The starting design is a nanobody (VHH) of 123 residues, directed at an ACT domain-containing protein from a bacterium. All structures and binding changes described here are predictions of a computational model, and none has been observed experimentally.

Target sequence: MLLTSSYNMYFYVFFKNNTTGMFSRILNQIERFGFKVKSIEDISAFADKDYVEIYIHVVEDIGIAKKVENKIKKIIDVIDCQFILKIK

Starting design: QVQLQESGGGLVQAGGSLRVSCAASGRTDSIFLMAWFRQAPGKEREFLAAMNRDGNAHYGDSVRGRFTISRDYAKNSVDLQLDGLRPEDTAVYYCAALGRDEDGGGVRIKAYWGQGTQVTVSS

A model of the two together, with the target as the first chain:
């Protein structure tokens, strides 16, 4: 059992930001399944001008992260998505 | 904990083709995405292609249907086929990977890079 107070929980998303509404489409999948979003952080693991990598910080793991991960992967121009835990 | 080794670079005439390959070793079970980039002198590093664990391929605009990413299961590698090469494709081609890196009770995303392989296209 993981204690949510000990971890920050994120969806990592790597995507091409070439159309209006990419952030909204990604966030919609996360929120429609019941995750509460705390913040969004841009990260630069690969650092490309047209490709974006973000962590979407969520309040808690509600047990369906793999389902939401798979839904996000199916969005056009999303390259990949990973649900991750980081120690505070 | 992941090492990437590129091969297949070289000199080719305009209009020609090359195949560059990337072999991963070490903790390869942690890798969820492999990608190719390139960098020419004086230019920013440029995304070319990526392949995730599901086998889905994604391409940058610059390749315009000329490059193809694939997995070679026999060699445990990810390859990039470069067709219709032009002098402006001259660059160092880098393999990269994203892996899930665990420490003590957390997971983070870590990027790994190869040393690069030179592709030179002569007119």
């Amino acid at each position: 059992m993981l204690l949510t107070s000990s971890y920050n929980m994120y969806f990592y998303v790597f995507f091409k930001n070439n159309t209006t509404g990419m952030f909204s489409r990604i966030l919609n999948q996360i929120e429609r399944f019941g995750f509460k979003v705390k913040s969004i952080e841009d990260i630069s693991a690969f650092a490309d001008k047209d490709y974006v990598e973000i962590y979407i910080h969520v309040v808690e793991d509600i047990g369906i992260a793999k389902k939401v991960e798979n839904k996000i992967k199916k969005i056009i121009d999303v390259i990949d998505c990973q649900f991750i835990l980081k120690i505070k | 904990q992941v090492q990437l080794q590129e091969s297949g670079g070289g000199l080719v005439q305009a209009g020609g083709s090359l195949r560059v390959s990337c072999a991963a070793s070490g903790r390869t079970d942690s890798i969820f995405l492999m990608a190719w980039f390139r960098q020419a002198p004086g230019k920013e590093r440029e995304f070319l292609a990526a392949m995730n664990r599901d086998g889905n391929a994604h391409y940058g605009d610059s390749v315009r249907g000329r490059f193809t990413i694939s997995r070679d299961y026999a060699k445990n590698s990810v390859d990039l086929q470069l067709d219709g090469l032009r002098p402006e494709d001259t660059a160092v081609y880098y393999c990269a990977a994203l892996g899930r890196d665990e420490d003590g009770g957390g997971v983070r995303i870590k990027a790994y890079w190869g040393q690069g392989t030179q592709v030179t296209v002569s007119s």

Residues are numbered sequentially along each chain, without an antibody numbering scheme. The nanobody sits against the target's β-strands and an adjoining loop. Target Phe46, in that loop, is surrounded by binder Leu33, Ala35, Phe37, Ala96, Leu98, Ala111 and Trp113. On the strands, Phe32 of CDR1 rests against target Tyr12 and Gln82, CDR2 meets target Ile79 and Asp80, and CDR3 runs along the target from Gln82 to Leu85. Salt bridges join binder Asp54 to target Lys73 and binder Asp61 to target Lys16.

Each step makes one mutation in the current lead, the best design up to that point, and is judged against it.

## Step 1: Val107 to phenylalanine

Phenylalanine in place of Val107, in CDR3, is predicted to be neutral. The valine lies against target Ile84 and forms a backbone-to-backbone hydrogen bond with target Leu85. The phenylalanine touches both residues but lacks that bond, so extra nonpolar contact may offset the loss. The lead is unchanged.

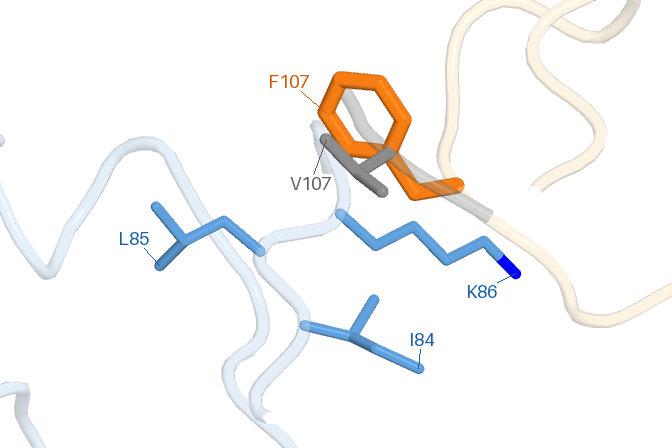
Phenylalanine in place of binder Val107 near target Ile84, Leu85 and Lys86, with the old side chain gray, the new one orange and target residues blue. Throughout, dashed lines are the polar contacts of just the one model drawn; the discussion ignores those that don't recur across predictions.

## Step 2: Ile109 to leucine

With leucine in place of Ile109, in CDR3, the design is a poorer predicted binder. Both isomers contact target Tyr12, Tyr55 and Ile84, and the variant even adds contacts from binder Glu44 to target Lys49 and from binder Phe47 to target Ile79. The contacts therefore do not explain the loss. Isoleucine branches closer to the backbone and may fit this hydrophobic patch more closely, and it stays.

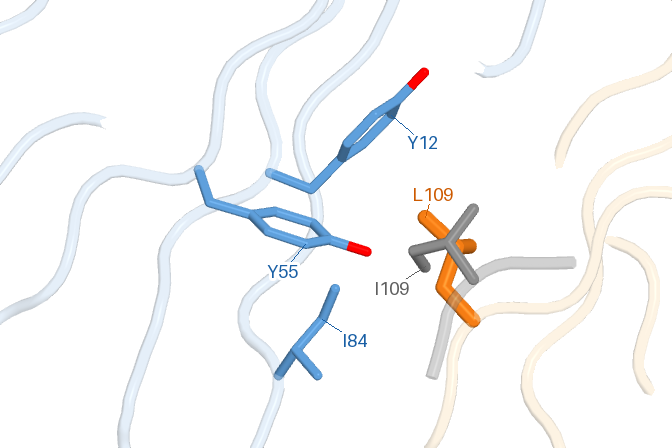
Leucine in place of binder Ile109, with target Tyr12, Tyr55 and Ile84.

## Step 3: His58 to leucine

Leucine in place of His58, in CDR2, is inferior by the score. The histidine rests on target Ile79. Leucine keeps that contact and reaches target Asp77, while binder Leu33 also comes against Ile79. A nonpolar side chain may be a poor neighbor for an aspartate, but the contacts give no clear cause. The mutation is dropped.

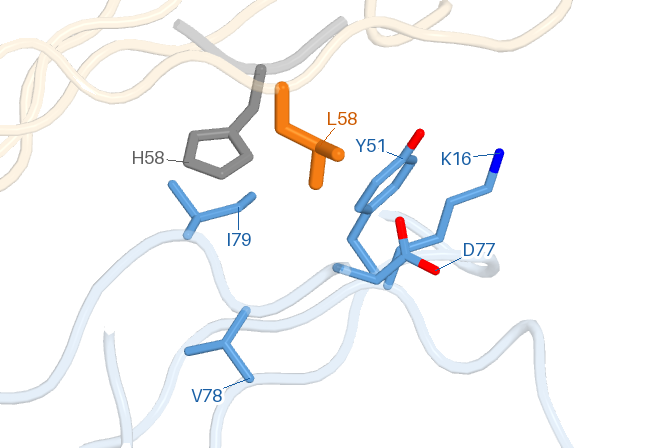
Leucine in place of binder His58, with target Lys16, Tyr51, Asp77, Val78 and Ile79.

## Step 4: Arg100 to aspartate

Aspartate in place of Arg100, in CDR3, gives a large predicted loss. The arginine hydrogen-bonds to target Gln82 and to the backbone of target Phe83. The model cannot place the variant on the target with confidence, so its contacts are unknown. Aspartate is short, negative and unable to donate side-chain hydrogen bonds, which probably leaves it unable to stand in for arginine. Arg100 is retained.

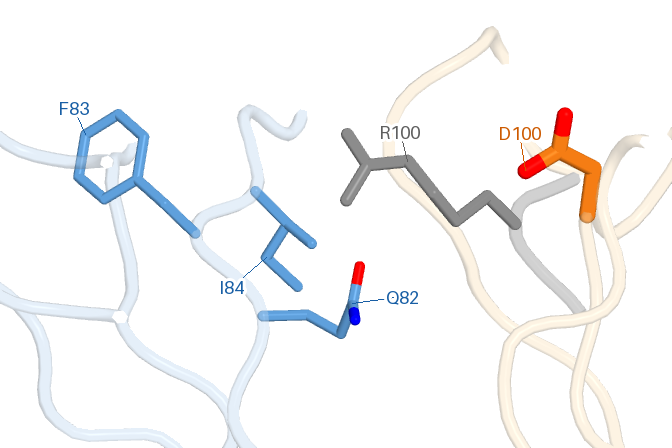
Aspartate in place of binder Arg100, laid onto the earlier design's pose, with target Gln82, Phe83 and Ile84.

## Step 5: His58 to valine

Valine in place of His58 is predicted to be deleterious. Like histidine, it contacts target Ile79, and it does not reach Asp77. Because leucine and valine both fall short, proximity to Asp77 cannot be the shared cause. The flat, polar ring of histidine may offer something that aliphatic side chains lack, and the lead keeps it.

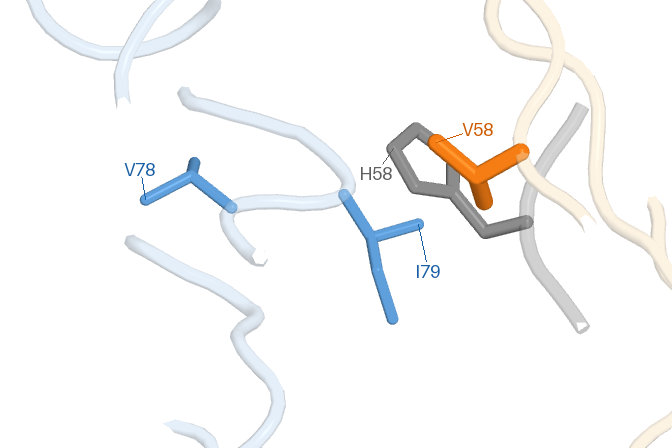
Valine in place of binder His58, with target Val78 and Ile79.

## Step 6: Asn52 to tryptophan

Tryptophan in place of Asn52, in CDR2, makes the design far less likely to bind, by the model. The asparagine hydrogen-bonds to the backbone of target Ile79 and lies against target Asp80. No reliable binding pose emerges for the variant. The bulky indole probably has no room where CDR2 approaches the strand so closely, and the mutation is discarded.

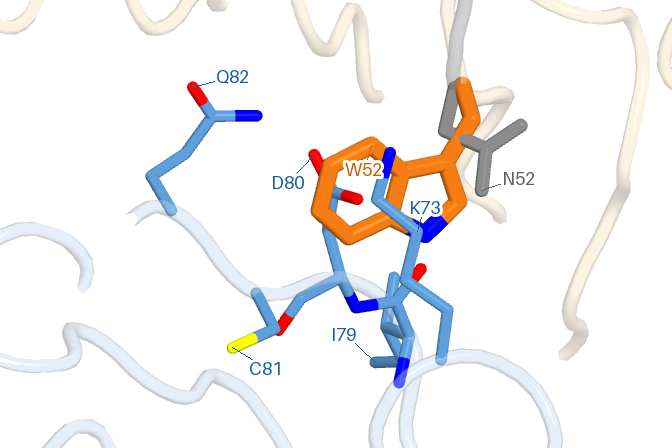
Tryptophan in place of binder Asn52, laid onto the earlier design's pose, with target Lys73, Ile79, Asp80, Cys81 and Gln82.

## Step 7: Arg108 to tyrosine

Tyrosine in place of Arg108, in CDR3, is predicted to be beneficial. The arginine has no consistent partner on the target, whereas the tyrosine lies against target Lys86. An aromatic ring suits the long hydrocarbon stem of lysine, and removing a positive charge near it may also help. The gain comes even though binder Arg64 now sits near the like charge of target Lys16. The Tyr108 variant becomes the current lead.

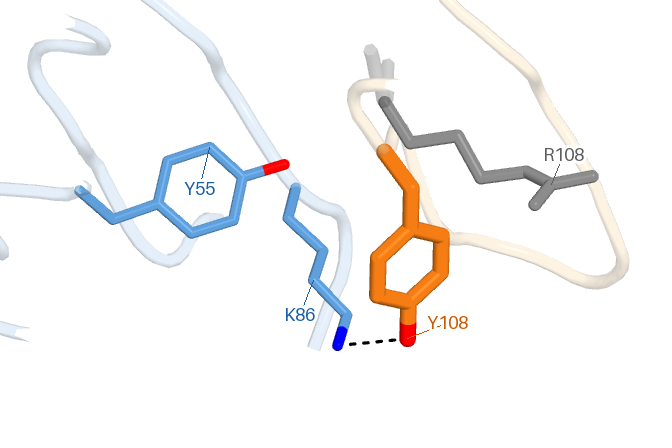
Tyrosine in place of binder Arg108, with target Tyr55 and Lys86.

## Step 8: Ala111 to serine

Serine in place of Ala111, in CDR3, leaves predicted binding about the same. The alanine contacts target Ala45 and Phe46, while the more polar serine only grazes Phe46. Binder Leu33 and Arg45 also lose their links to Phe46, and binder Ile109 loses a backbone hydrogen bond to target Tyr55. Binder Phe32 gains contact with target Asp80, though it is unclear why these losses cost so little. Ala111 stays.

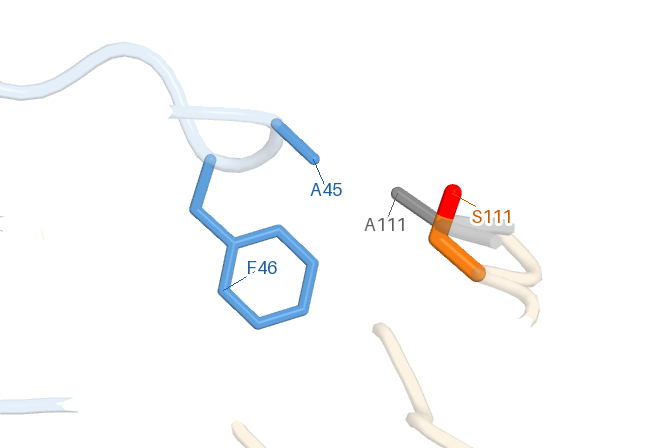
Serine in place of binder Ala111, with target Ala45 and Phe46.

## Step 9: Leu98 to lysine

Lysine in place of Leu98, in CDR3, is superior by the score. The leucine contacts target Tyr12 and Phe46. Lysine gives up Tyr12 in this model but still lies against Phe46 and forms a salt bridge with target Glu53. The likely advantage is that its stem serves the aromatic ring while its charged tip pairs with the acid.

Elsewhere, binder Phe32 picks up target Asp80, and binder Phe47 picks up target Phe14. Binder Ala35 and Arg45 lose their links to target Phe46, and binder Ala111 loses target Ala45. Lys98 joins Tyr108 in the current lead.

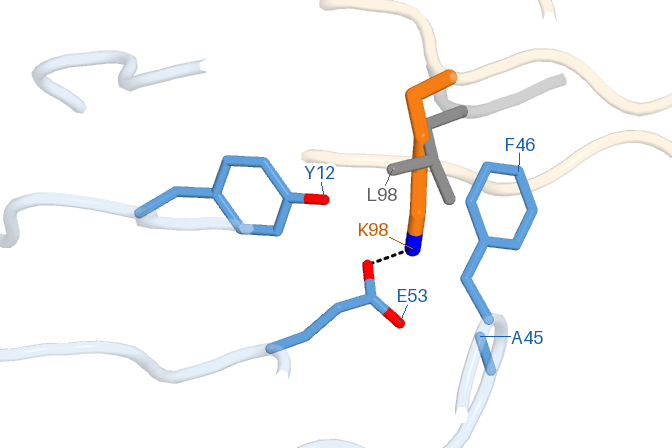
Lysine in place of binder Leu98, with target Tyr12, Ala45, Phe46 and Glu53.

## Step 10: Phe32 to leucine

With leucine in place of Phe32, in CDR1, the design is a much poorer predicted binder. The phenylalanine spans target Tyr12, Asp80 and Gln82, but leucine reaches only Gln82. Binder Arg100 also loses its hydrogen bond to Gln82. The broad ring appears both to cover this part of the sheet and to support a neighboring polar contact. The lead keeps Phe32.

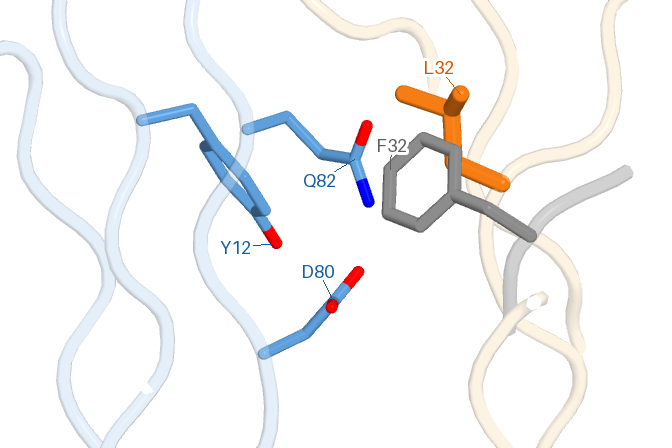
Leucine in place of binder Phe32, with target Tyr12, Asp80 and Gln82.

## Step 11: Gly105 to tryptophan

Tryptophan in place of Gly105, in CDR3, brings neither a predicted gain nor a loss. The glycine only brushes target Tyr7 and Ile87. The variant forms a backbone-to-backbone hydrogen bond with Ile87, but its large ring finds no steady packing partner, which may explain the lack of benefit. It is not carried forward.

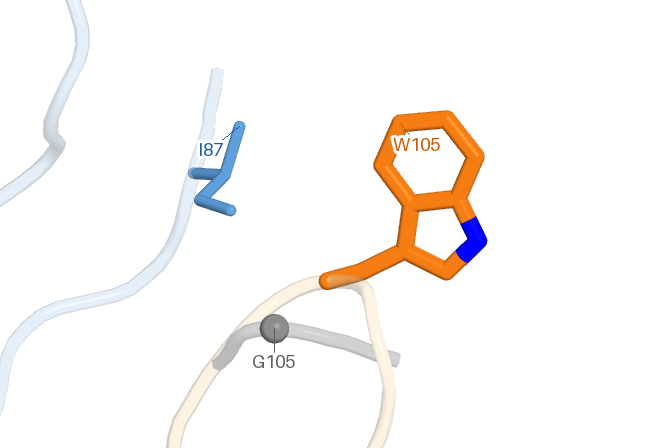
Tryptophan in place of binder Gly105 beside target Ile87, with the old binder laid onto the new pose.

## Step 12: Tyr59 to isoleucine

Isoleucine in place of Tyr59, in CDR2, is predicted to be neutral. Either residue makes only glancing contact with target Tyr51, so the side chain here probably contributes little to the interface. A new hydrogen bond between binder Asn52 and target Asp80 brings no evident benefit, and the lead is unchanged.

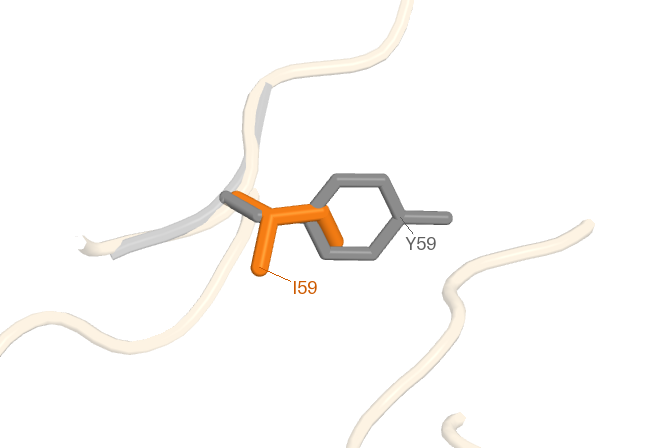
Isoleucine in place of binder Tyr59, with no target residue close enough to be drawn.

## Step 13: Arg100 to lysine

Lysine in place of Arg100 is about level with the current lead by the score. It preserves the hydrogen bonds to target Gln82 and the Phe83 backbone and also packs against Gln82, while binder Leu33 loses contact with target Phe46. Together with the aspartate result, this suggests that the position needs a long, positive hydrogen-bond donor, which either basic residue supplies. Arg100 remains.

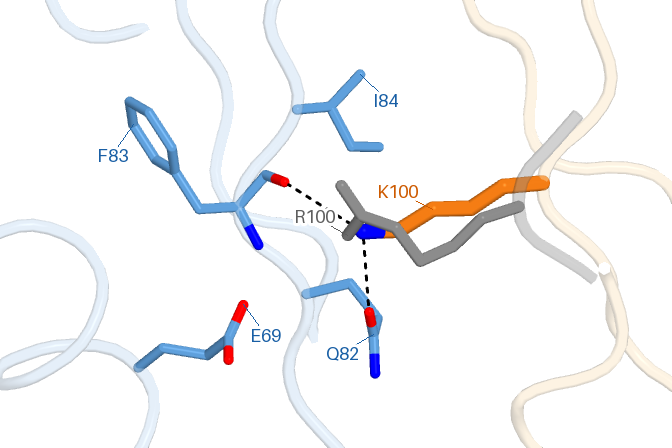
Lysine in place of binder Arg100, with target Glu69, Gln82, Phe83 and Ile84.

## Step 14: Gly106 to serine

Serine in place of Gly106, in CDR3, yields a predicted gain. The glycine makes only slight contact with target Leu85 and Ile87. Serine lies against target Lys86 and hydrogen-bonds to the backbone of Ile87, although binder Leu33 loses target Phe46. A small polar side chain suits an exposed strand backbone, and replacing glycine may also steady the loop. Ser106 enters the current lead alongside Lys98 and Tyr108.

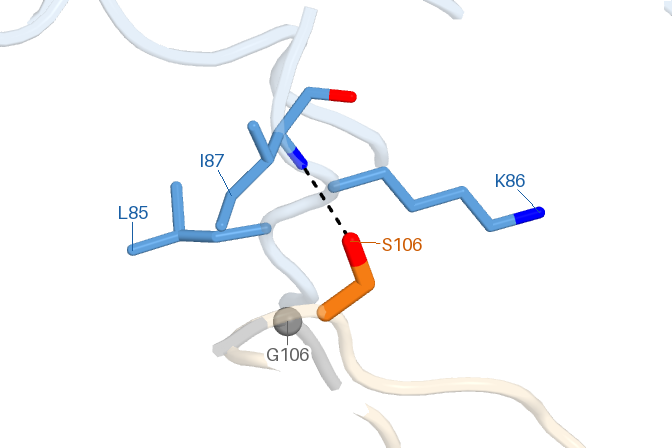
Serine in place of binder Gly106, with target Leu85, Lys86 and Ile87.

## Step 15: Arg53 to serine

Serine in place of Arg53, in CDR2, leaves the design about as likely to bind, by the model. The arginine has no stable target contact, whereas serine hydrogen-bonds to target Lys73 and Asp80, engaging Asp80 through its backbone as well. Binder Asn52 regains its starting contacts with target Ile79 and Asp80. Binder Leu33 shifts from Ile79 to Asp80, and binder Phe47 loses its packing against target Asp48. The new bonds may merely offset these losses and the cost of displacing water. The mutation is not kept.

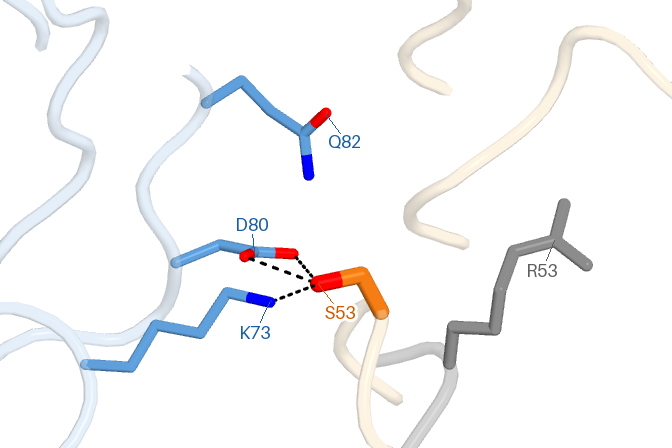
Serine in place of binder Arg53, with target Lys73, Asp80 and Gln82.

## Step 16: Val107 to threonine

Threonine in place of Val107 makes no appreciable difference to predicted binding. Similar in shape to valine, it retains both the contact with target Ile84 and the backbone hydrogen bond with target Leu85. Binder Asn52 also regains contact with target Asp80. With phenylalanine neutral as well, this position seems tolerant of changes in size and polarity. Val107 stays.

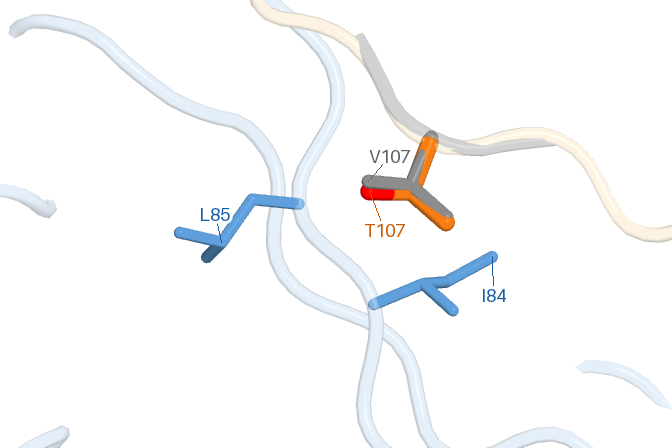
Threonine in place of binder Val107, with target Ile84 and Leu85.

## The final design

The best design overall is the lead from step 14, with lysine in place of Leu98, serine in place of Gly106 and tyrosine in place of Arg108, all in CDR3. It is a far better predicted binder than the starting design, and its interface is modelled with confidence.

Final design: QVQLQESGGGLVQAGGSLRVSCAASGRTDSIFLMAWFRQAPGKEREFLAAMNRDGNAHYGDSVRGRFTISRDYAKNSVDLQLDGLRPEDTAVYYCAAKGRDEDGGSVYIKAYWGQGTQVTVSS

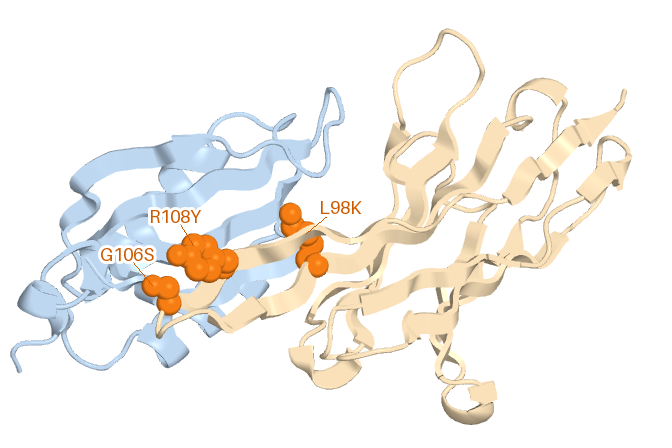
The whole final complex, with the target pale blue, the binder pale orange and the side chains that differ from the start as orange spheres.

## What the predictions favor

The predictions favor a hydrophobic center bordered by well-matched polar groups. Target Phe46 is covered by binder Phe37, Ala96, Trp113 and Lys98, whose positive tip pairs with target Glu53. Target Tyr12 and its neighbors are best served by an aromatic ring at binder position 32 and isoleucine at 109. Binder Leu33 and Phe47 cover target Phe14 and Ile79, and histidine is preferred at 58, also against Ile79. The salt bridges from binder Asp54 and Asp61 to target Lys73 and Lys16 are present in both the starting and final designs, though no step tests them.

Along the target strand from Gln82 to Ile87, the model favors arginine or lysine at binder position 100, a small hydrogen-bonding residue at 106 and tyrosine at 108 against target Lys86. Positions 53, 59, 105, 107 and 111 accept the mutations tried without predicted benefit, even where new hydrogen bonds form.

The changes to avoid most are aspartate at 100, a bulky residue such as tryptophan at 52 and loss of the ring at 32. Aliphatic residues at 58 and leucine at 109 carry smaller predicted losses, even though they preserve the original contacts.